The target is an Hpt domain-containing protein from bacteria.

Target sequence: MSTWTPDDSLVPLDQDHLDVMTDGDREFAAELIEMYRIDTRQRLEILRTALDGMDWERVEREAHTIKGASSNVGTSLVRSVAFELEKLGHSASMDGAGQLLEQLIQEFARAEEALQAWLSRE

Starting nanobody, numbered sequentially along the chain: QVQLVESGGGLVRPGGSLRLSCAASGSFSLFIRTGWYRQAPGKQRELVARITYFGRTAYADSVKGRFTISRDNAKNAVYLQMNSLKPEDTAVYYCNAFPLYVFMFFYWGQGTQVTVSS

Predicted structure:
Amino acid sequence: MSTWTPDDSLVPLDQDHLDVMTDGDREFAAELIEMYRIDTRQRLEILRTALDGMDWERVEREAHTIKGASSNVGTSLVRSVAFELEKLGHSASMDGAGQLLEQLIQEFARAEEALQAWLSRE
Amino acid sequence: QVQLVESGGGLVRPGGSLRLSCAASGSFSLFIRTGWYRQAPGKQRELVARITYFGRTAYADSVKGRFTISRDNAKNAVYLQMNSLKPEDTAVYYCNAFPLYVFMFFYWGQGTQVTVSS
Repeated sequence: MSTWTPDDSLVPLDQDHLDVMTDGDREFAAELIEMYRIDTRQRLEILRTALDGMDWERVEREAHTIKGASSNVGTSLVRSVAFELEKLGHSASMDGAGQLLEQLIQEFARAEEALQAWLSRE
Repeated sequence: QVQLVESGGGLVRPGGSLRLSCAASGSFSLFIRTGWYRQAPGKQRELVARITYFGRTAYADSVKGRFTISRDNAKNAVYLQMNSLKPEDTAVYYCNAFPLYVFMFFYWGQGTQVTVSS
């Protein structure tokens, strides 16, 4: 079984991207981050159920949506893992899908910590 | 692709009211931030009002107390209630939106004309 790992240059949060996106509007930033967290948590639960049921169209769709939201917020590692899972959903492949989902969950937790730290900056 | 469609513009006398609507079409349902801008002939486009997904609003000073922005997240739509209209409010009104899921930051509508005159 092959093992995929993300590009070494990727970080849990591209802070420069998020700085530009929010343009100093801290209330908007807090709302954007909270919406991202709620939405992504819900989709991760749907992904687990979809993967358990081998619902590959749902796996692809949910991973694609997580990838898009992560691109907007700058959570680059989550985006990268979501893209790999989207590709597995597209090809209807079990090869490493469970490991990718667990990795996605772990990277999302790291992203949440980075986002909270970013919000706490002065 | 998301398309934004404005409606509700028209001709109205000073002191009158209009309600603008902006609805999204396409495959997504969430806007993080939406708003209304306007552009009078020969002038730059200016912010009128904006509202975030959670309901936080901001208004241009020239419209405070007269205009109210609101949104219906279930319908993916935003509204601008315009009261006590003045000739200075004459402009093309555009809605814009910033969706969570689509990588493009801003979508713009085609605009709706509001004309305030005797």

All structures and outcomes here are computed predictions, and none has been tested by experiment.

## Design 1

The binder mutation M104G is predicted to be advantageous. The starting nanobody cannot be placed reliably on the target, whereas G104 makes a backbone hydrogen bond to target N72. Removing the side chain may give CDR3 room to settle. This becomes the parent sequence.

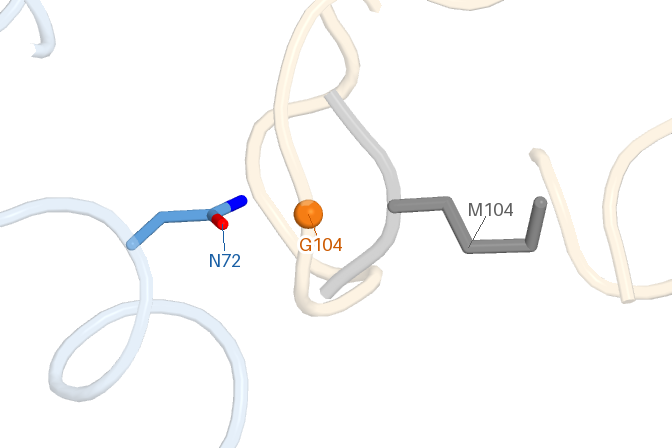
M104G beside target N72, with the old side chain in gray, the new residue in orange and target residues in blue. Throughout, dashed lines are the polar contacts of just the one model drawn; the text goes by what most predictions agree on, which may be fewer bonds.

## Design 2

Together, R33Y and F98L are predicted to be damaging. In the parent, R33 forms a salt bridge with target D25 and touches target F28, while F98 rests against target M21 and F28. The placement now becomes uncertain, perhaps partly because tyrosine cannot supply arginine's charge.

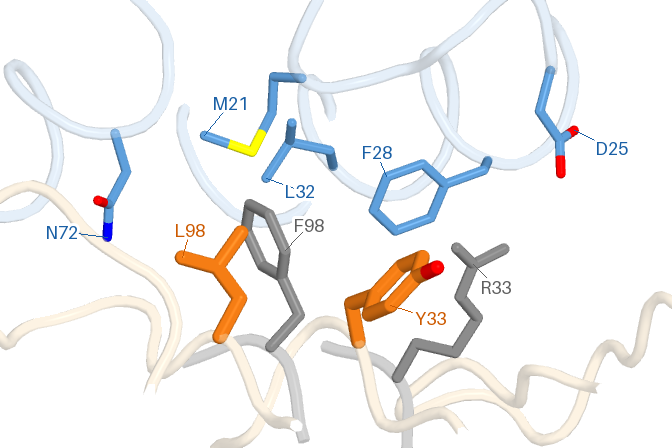
F98L and R33Y with target M21, D25 and F28.

## Design 3

Combining R56S, F98N, L100F and F103D is predicted to be highly advantageous. F100 keeps leucine's contacts with target D39, A69 and N72 and also reaches L32, M35 and Y36, suggesting that the ring fills this largely hydrophobic patch better. N98 trades nonpolar contacts for a hydrogen bond to target N72, and D103 adds one to target S71.

S56 hydrogen-bonds to target E31 in place of arginine's salt bridges to E27 and E31, while binder R50 now pairs with target D25 and E27. No mutation can be credited alone, and all four enter the parent sequence.

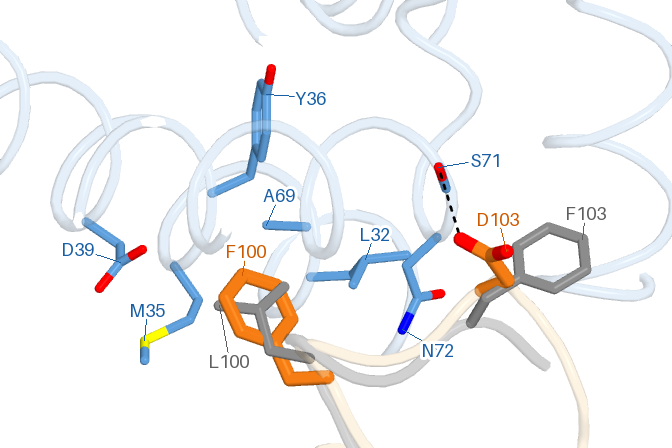
L100F and F103D with target L32, M35, Y36, S71 and N72.

## Design 4

S56R, P99S, F100Y and F105D are predicted to be severely damaging as a group. Y100 loses phenylalanine's contacts with target Y36 and D39, possibly because its hydroxyl fits poorly. R56 regains its salt bridges, but binder R50 lets go of target E27, and binder T52 of target E31. S99 preserves the backbone bond to target N72, and position 105 stays unengaged.

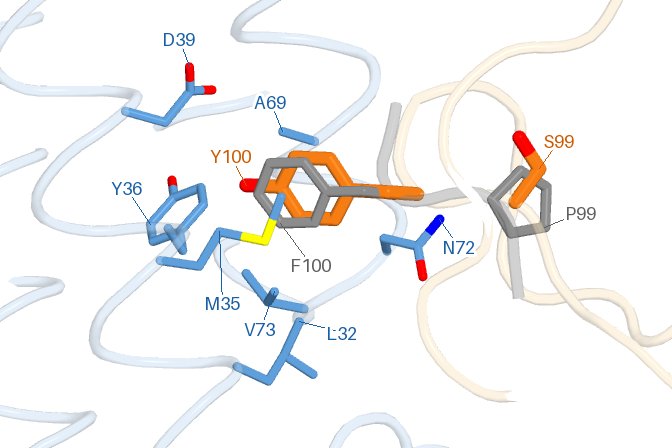
F100Y and P99S with target Y36, D39 and N72.

## Design 5

With T52S, A58N, V102R and D103E, the predicted effect is very damaging. S52 still bonds to target E31 but, lacking threonine's methyl group, no longer leans on target F28. The longer E103 loses the hydrogen bond to target S71. Either loss could matter, and neither N58 nor R102 adds a contact.

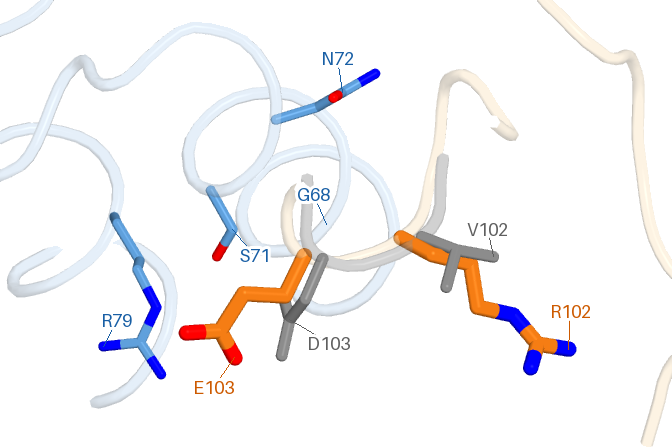
D103E and V102R near target G68, S71 and N72.

## Design 6

The pair A58F and F105L is predicted to be strongly damaging. Neither position engages the target consistently, before or after, so direct contacts offer no explanation. The effect may be indirect, since binder I32 parts from target L32 and binder R50 from target E27.

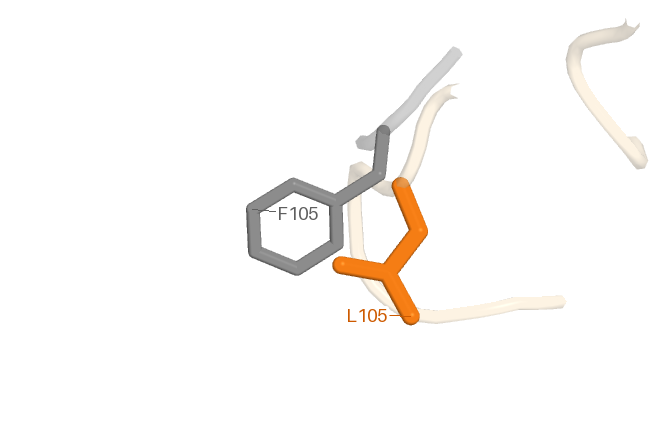
F105L, with no target residue near enough to draw.

## Design 7

Introducing I32L, F54V, S56Y and N98H is predicted to be highly damaging. H98 lies against target M21 and F28 instead of bonding to N72, and Y56 exchanges a hydrogen bond to target E31 for contact with E27. V54 gains a backbone bond to target E31 but loses M35, while L32 keeps isoleucine's partners. The lost side-chain hydrogen bonds plausibly contribute.

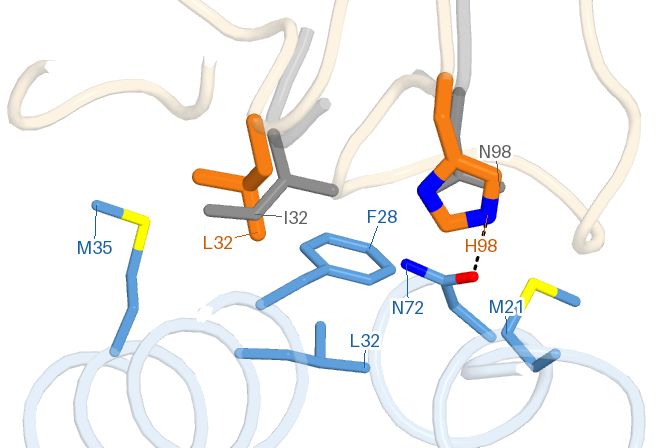
I32L and N98H with target M21, F28, L32, M35 and N72.

## Design 8

T52N, S56G, P99A and F100W are jointly predicted to be very damaging. W100 covers the same patch as phenylalanine, but both it and A99 lose their backbone bonds to target N72. N52 leaves target F28, and G56 has no hydroxyl for target E31. The whole binder shifts, perhaps to accommodate the larger ring.

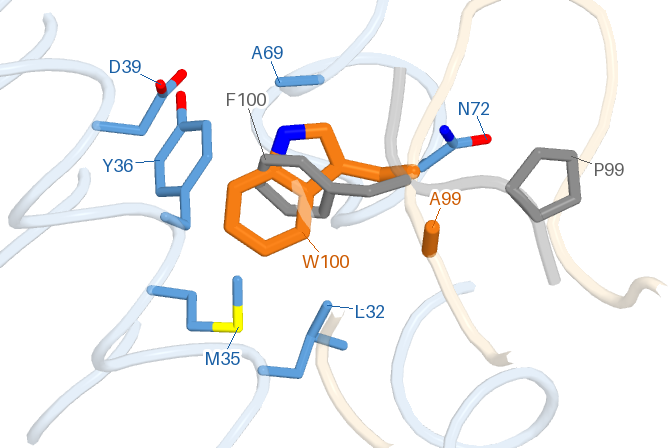
F100W and P99A with target L32, M35, Y36 and N72.

## Design 9

N98S with Y101K is predicted to be severely damaging. The parent's Y101 hydrogen-bonds to target D39 and R43 and lies along T65 and A69. Lysine retains only the contact with target T65 and brings a positive charge near R43, which is probably repulsive. The shorter S98 also loses the bond to target N72.

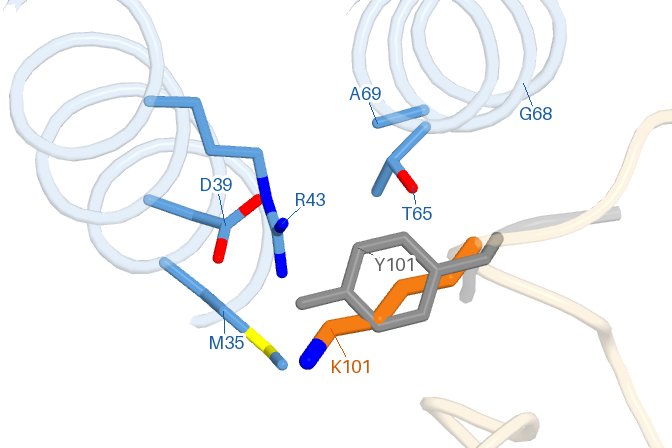
Y101K among target D39, R43, T65 and A69.

## Design 10

The set F54N, Y101F, V102L and D103S is predicted to be strongly damaging. Without a hydroxyl, F101 loses the hydrogen bonds to target D39 and R43. S103 only grazes target S71, and position 102 remains peripheral. New hydrogen bonds from N54 to target E31 apparently fail to compensate.

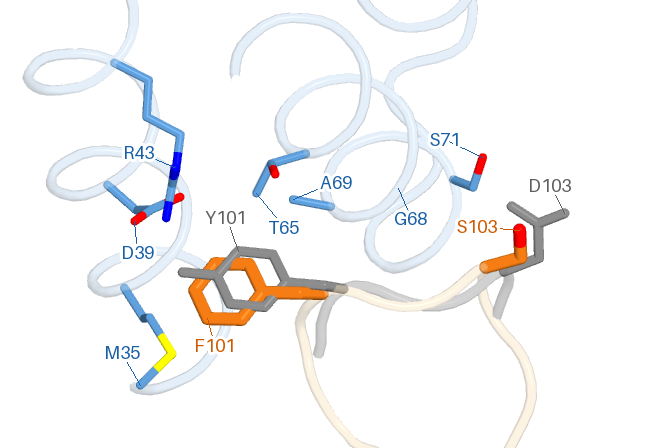
Y101F and D103S with target D39, R43, T65 and S71.

## Design 11

F54M with F105L is predicted to be advantageous. M54 stays against target E31 and adds a backbone hydrogen bond to it, while binder Y53 takes over the contact with target M35. A flexible side chain may let CDR2 sit better, although the two mutations are not separated. L105 makes no lasting contact, and binder D103 loses its bond to target S71. Both mutations join the parent sequence.

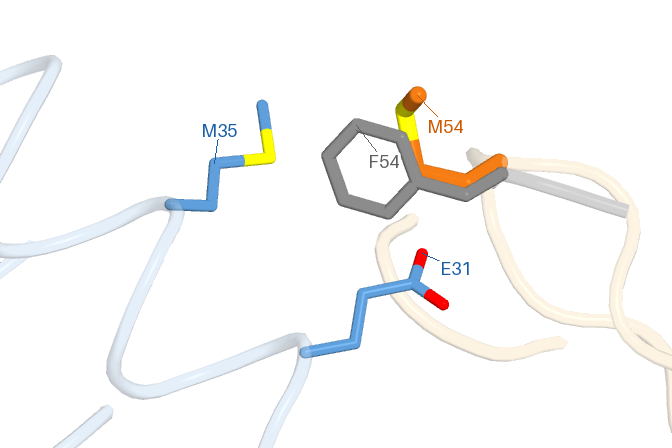
F54M beside target E31 and M35.

## Design 12

Making R33K, F100V, Y101F and F106S together is predicted to be highly damaging. K33 keeps the charge but loses the salt bridge to target D25. V100 reaches only target M35, F101 touches only target D39, and S106 gives up target M21. The interface thins at every mutated site, which likely explains the result.

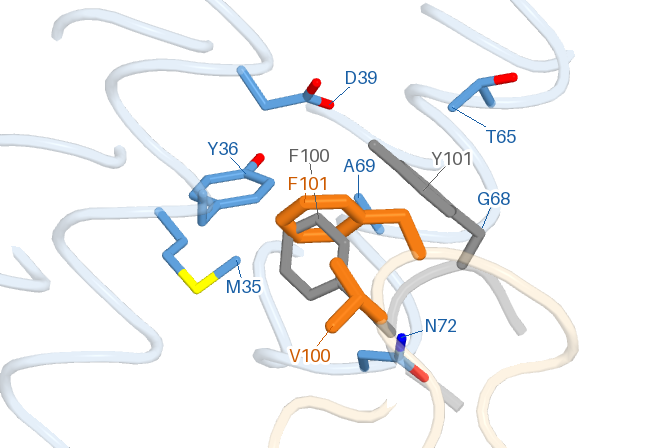
F100V and Y101F with target M35, Y36, D39 and A69.

## Design 13

For Y101Q and D103E, the predicted effect is very damaging. Q101 keeps a hydrogen bond to target D39 and contact with T65, but loses R43 and A69. E103 replaces glancing contacts with salt bridges to target K67 and R79, while binder N98 loses its bond to target N72. New charge pairs do not seem to outweigh these losses.

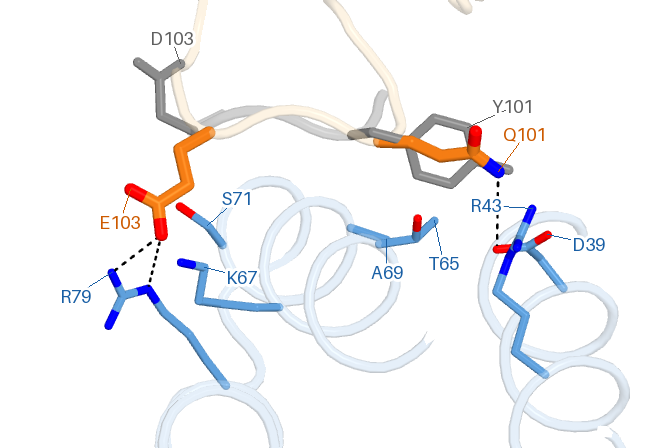
Y101Q and D103E with target D39, R43, K67 and R79.

## Design 14

On its own, A58F is predicted to be severely damaging. Neither side chain holds a steady contact with the target, and binder R33 and N98 even gain contacts with target M21, so the contacts leave the result unexplained. It does suggest that A58F contributes to the damage in design 6.

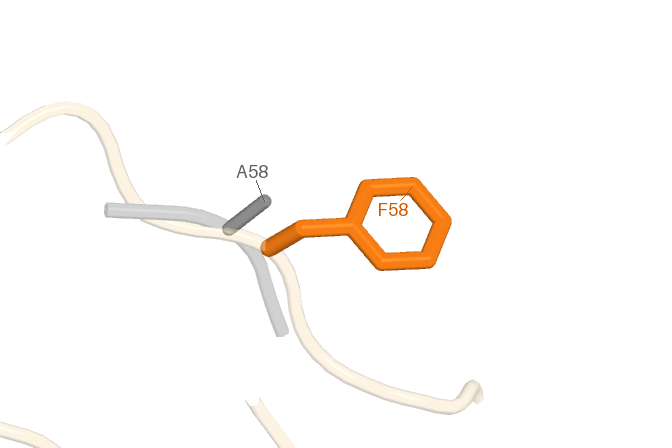
A58F, with no target residue within drawing range.

## Design 15

R33A, T52S, Y53S and D103E are predicted to be strongly damaging in combination. They alter side chains that meet target D25, F28, E31 and M35 in the parent, and the binder no longer docks convincingly. As in design 2, this accompanies loss of the charge at position 33, though neither design isolates it.

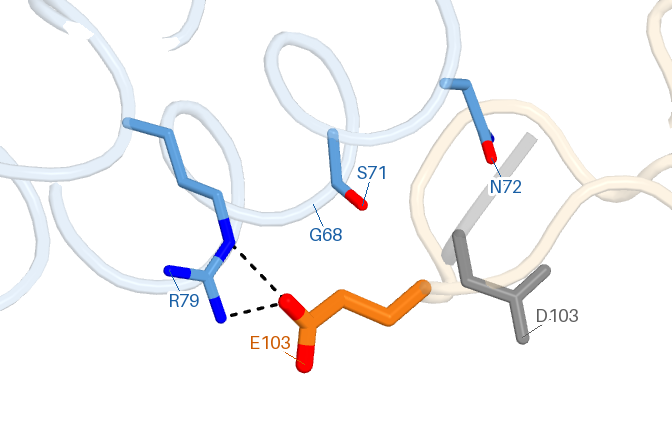
D103E with target G68, S71, N72 and R79.

## Design 16

The combination of I32S, R33K, R50Y and Y101A is predicted to be highly damaging. S32 loses target L32 and M35, and A101 only brushes part of the surface that tyrosine covers. K33 and Y50 give up the salt bridges to target D25 and E27, leaving a hydrogen bond from Y50 to target D25. Both lost packing and lost charge pairing probably count.

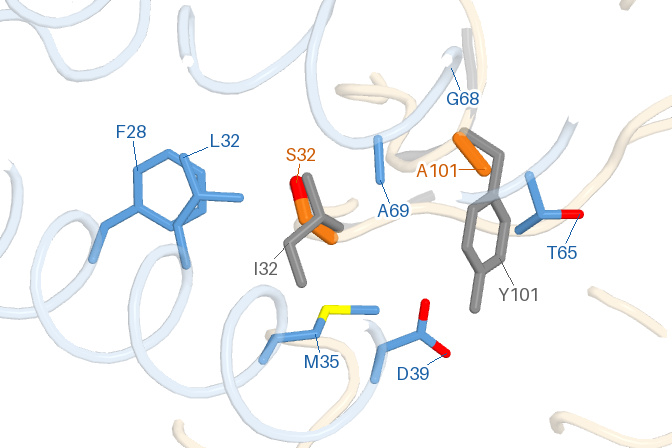
Y101A and I32S with target F28, L32, M35, T65 and A69.

## What the target wants

The best design overall is design 11, predicted to be far better than the start. It carries F54M, R56S, F98N, L100F, F103D, M104G and F105L.

Final sequence: QVQLVESGGGLVRPGGSLRLSCAASGSFSLFIRTGWYRQAPGKQRELVARITYMGSTAYADSVKGRFTISRDNAKNAVYLQMNSLKPEDTAVYYCNANPFYVDGLFYWGQGTQVTVSS

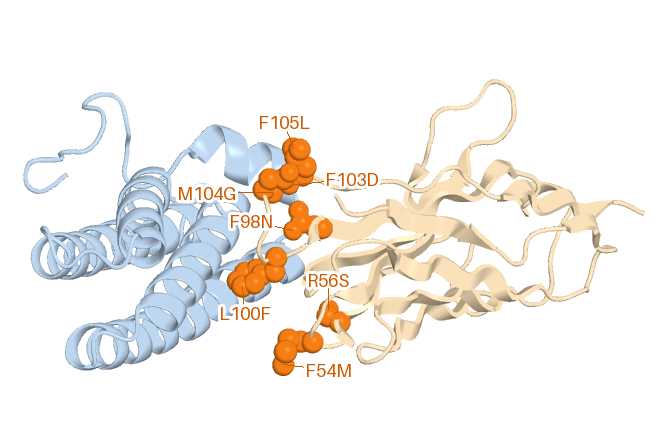
The final complex, with the target in pale blue, the binder in pale orange and side chains that differ from the start as orange spheres.

Because most mutations arrive in groups, preferences at single positions are largely inferred. In CDR3, the predictions favor phenylalanine at 100 against target L32, M35, Y36 and A69, and tyrosine at 101 to combine ring packing with hydrogen bonds to target D39 and R43. They also favor glycine at 104 and asparagine at 98, which joins the backbone at 99 and 100 in bonding to target N72. Binder F106 covers target M21.

In CDR1 and CDR2, the predictions favor arginines at 33 and 50 facing the target's acidic D25 and E27 region, and a hydrophobic residue at 32 against target F28, L32 and M35. Near target E27 and E31, they favor small hydroxyl-bearing T52 and S56 alongside a flexible M54.

The predictions most clearly disfavor phenylalanine at 58. They also weigh against combinations that replace F100, Y101 or either arginine, even with chemically similar residues.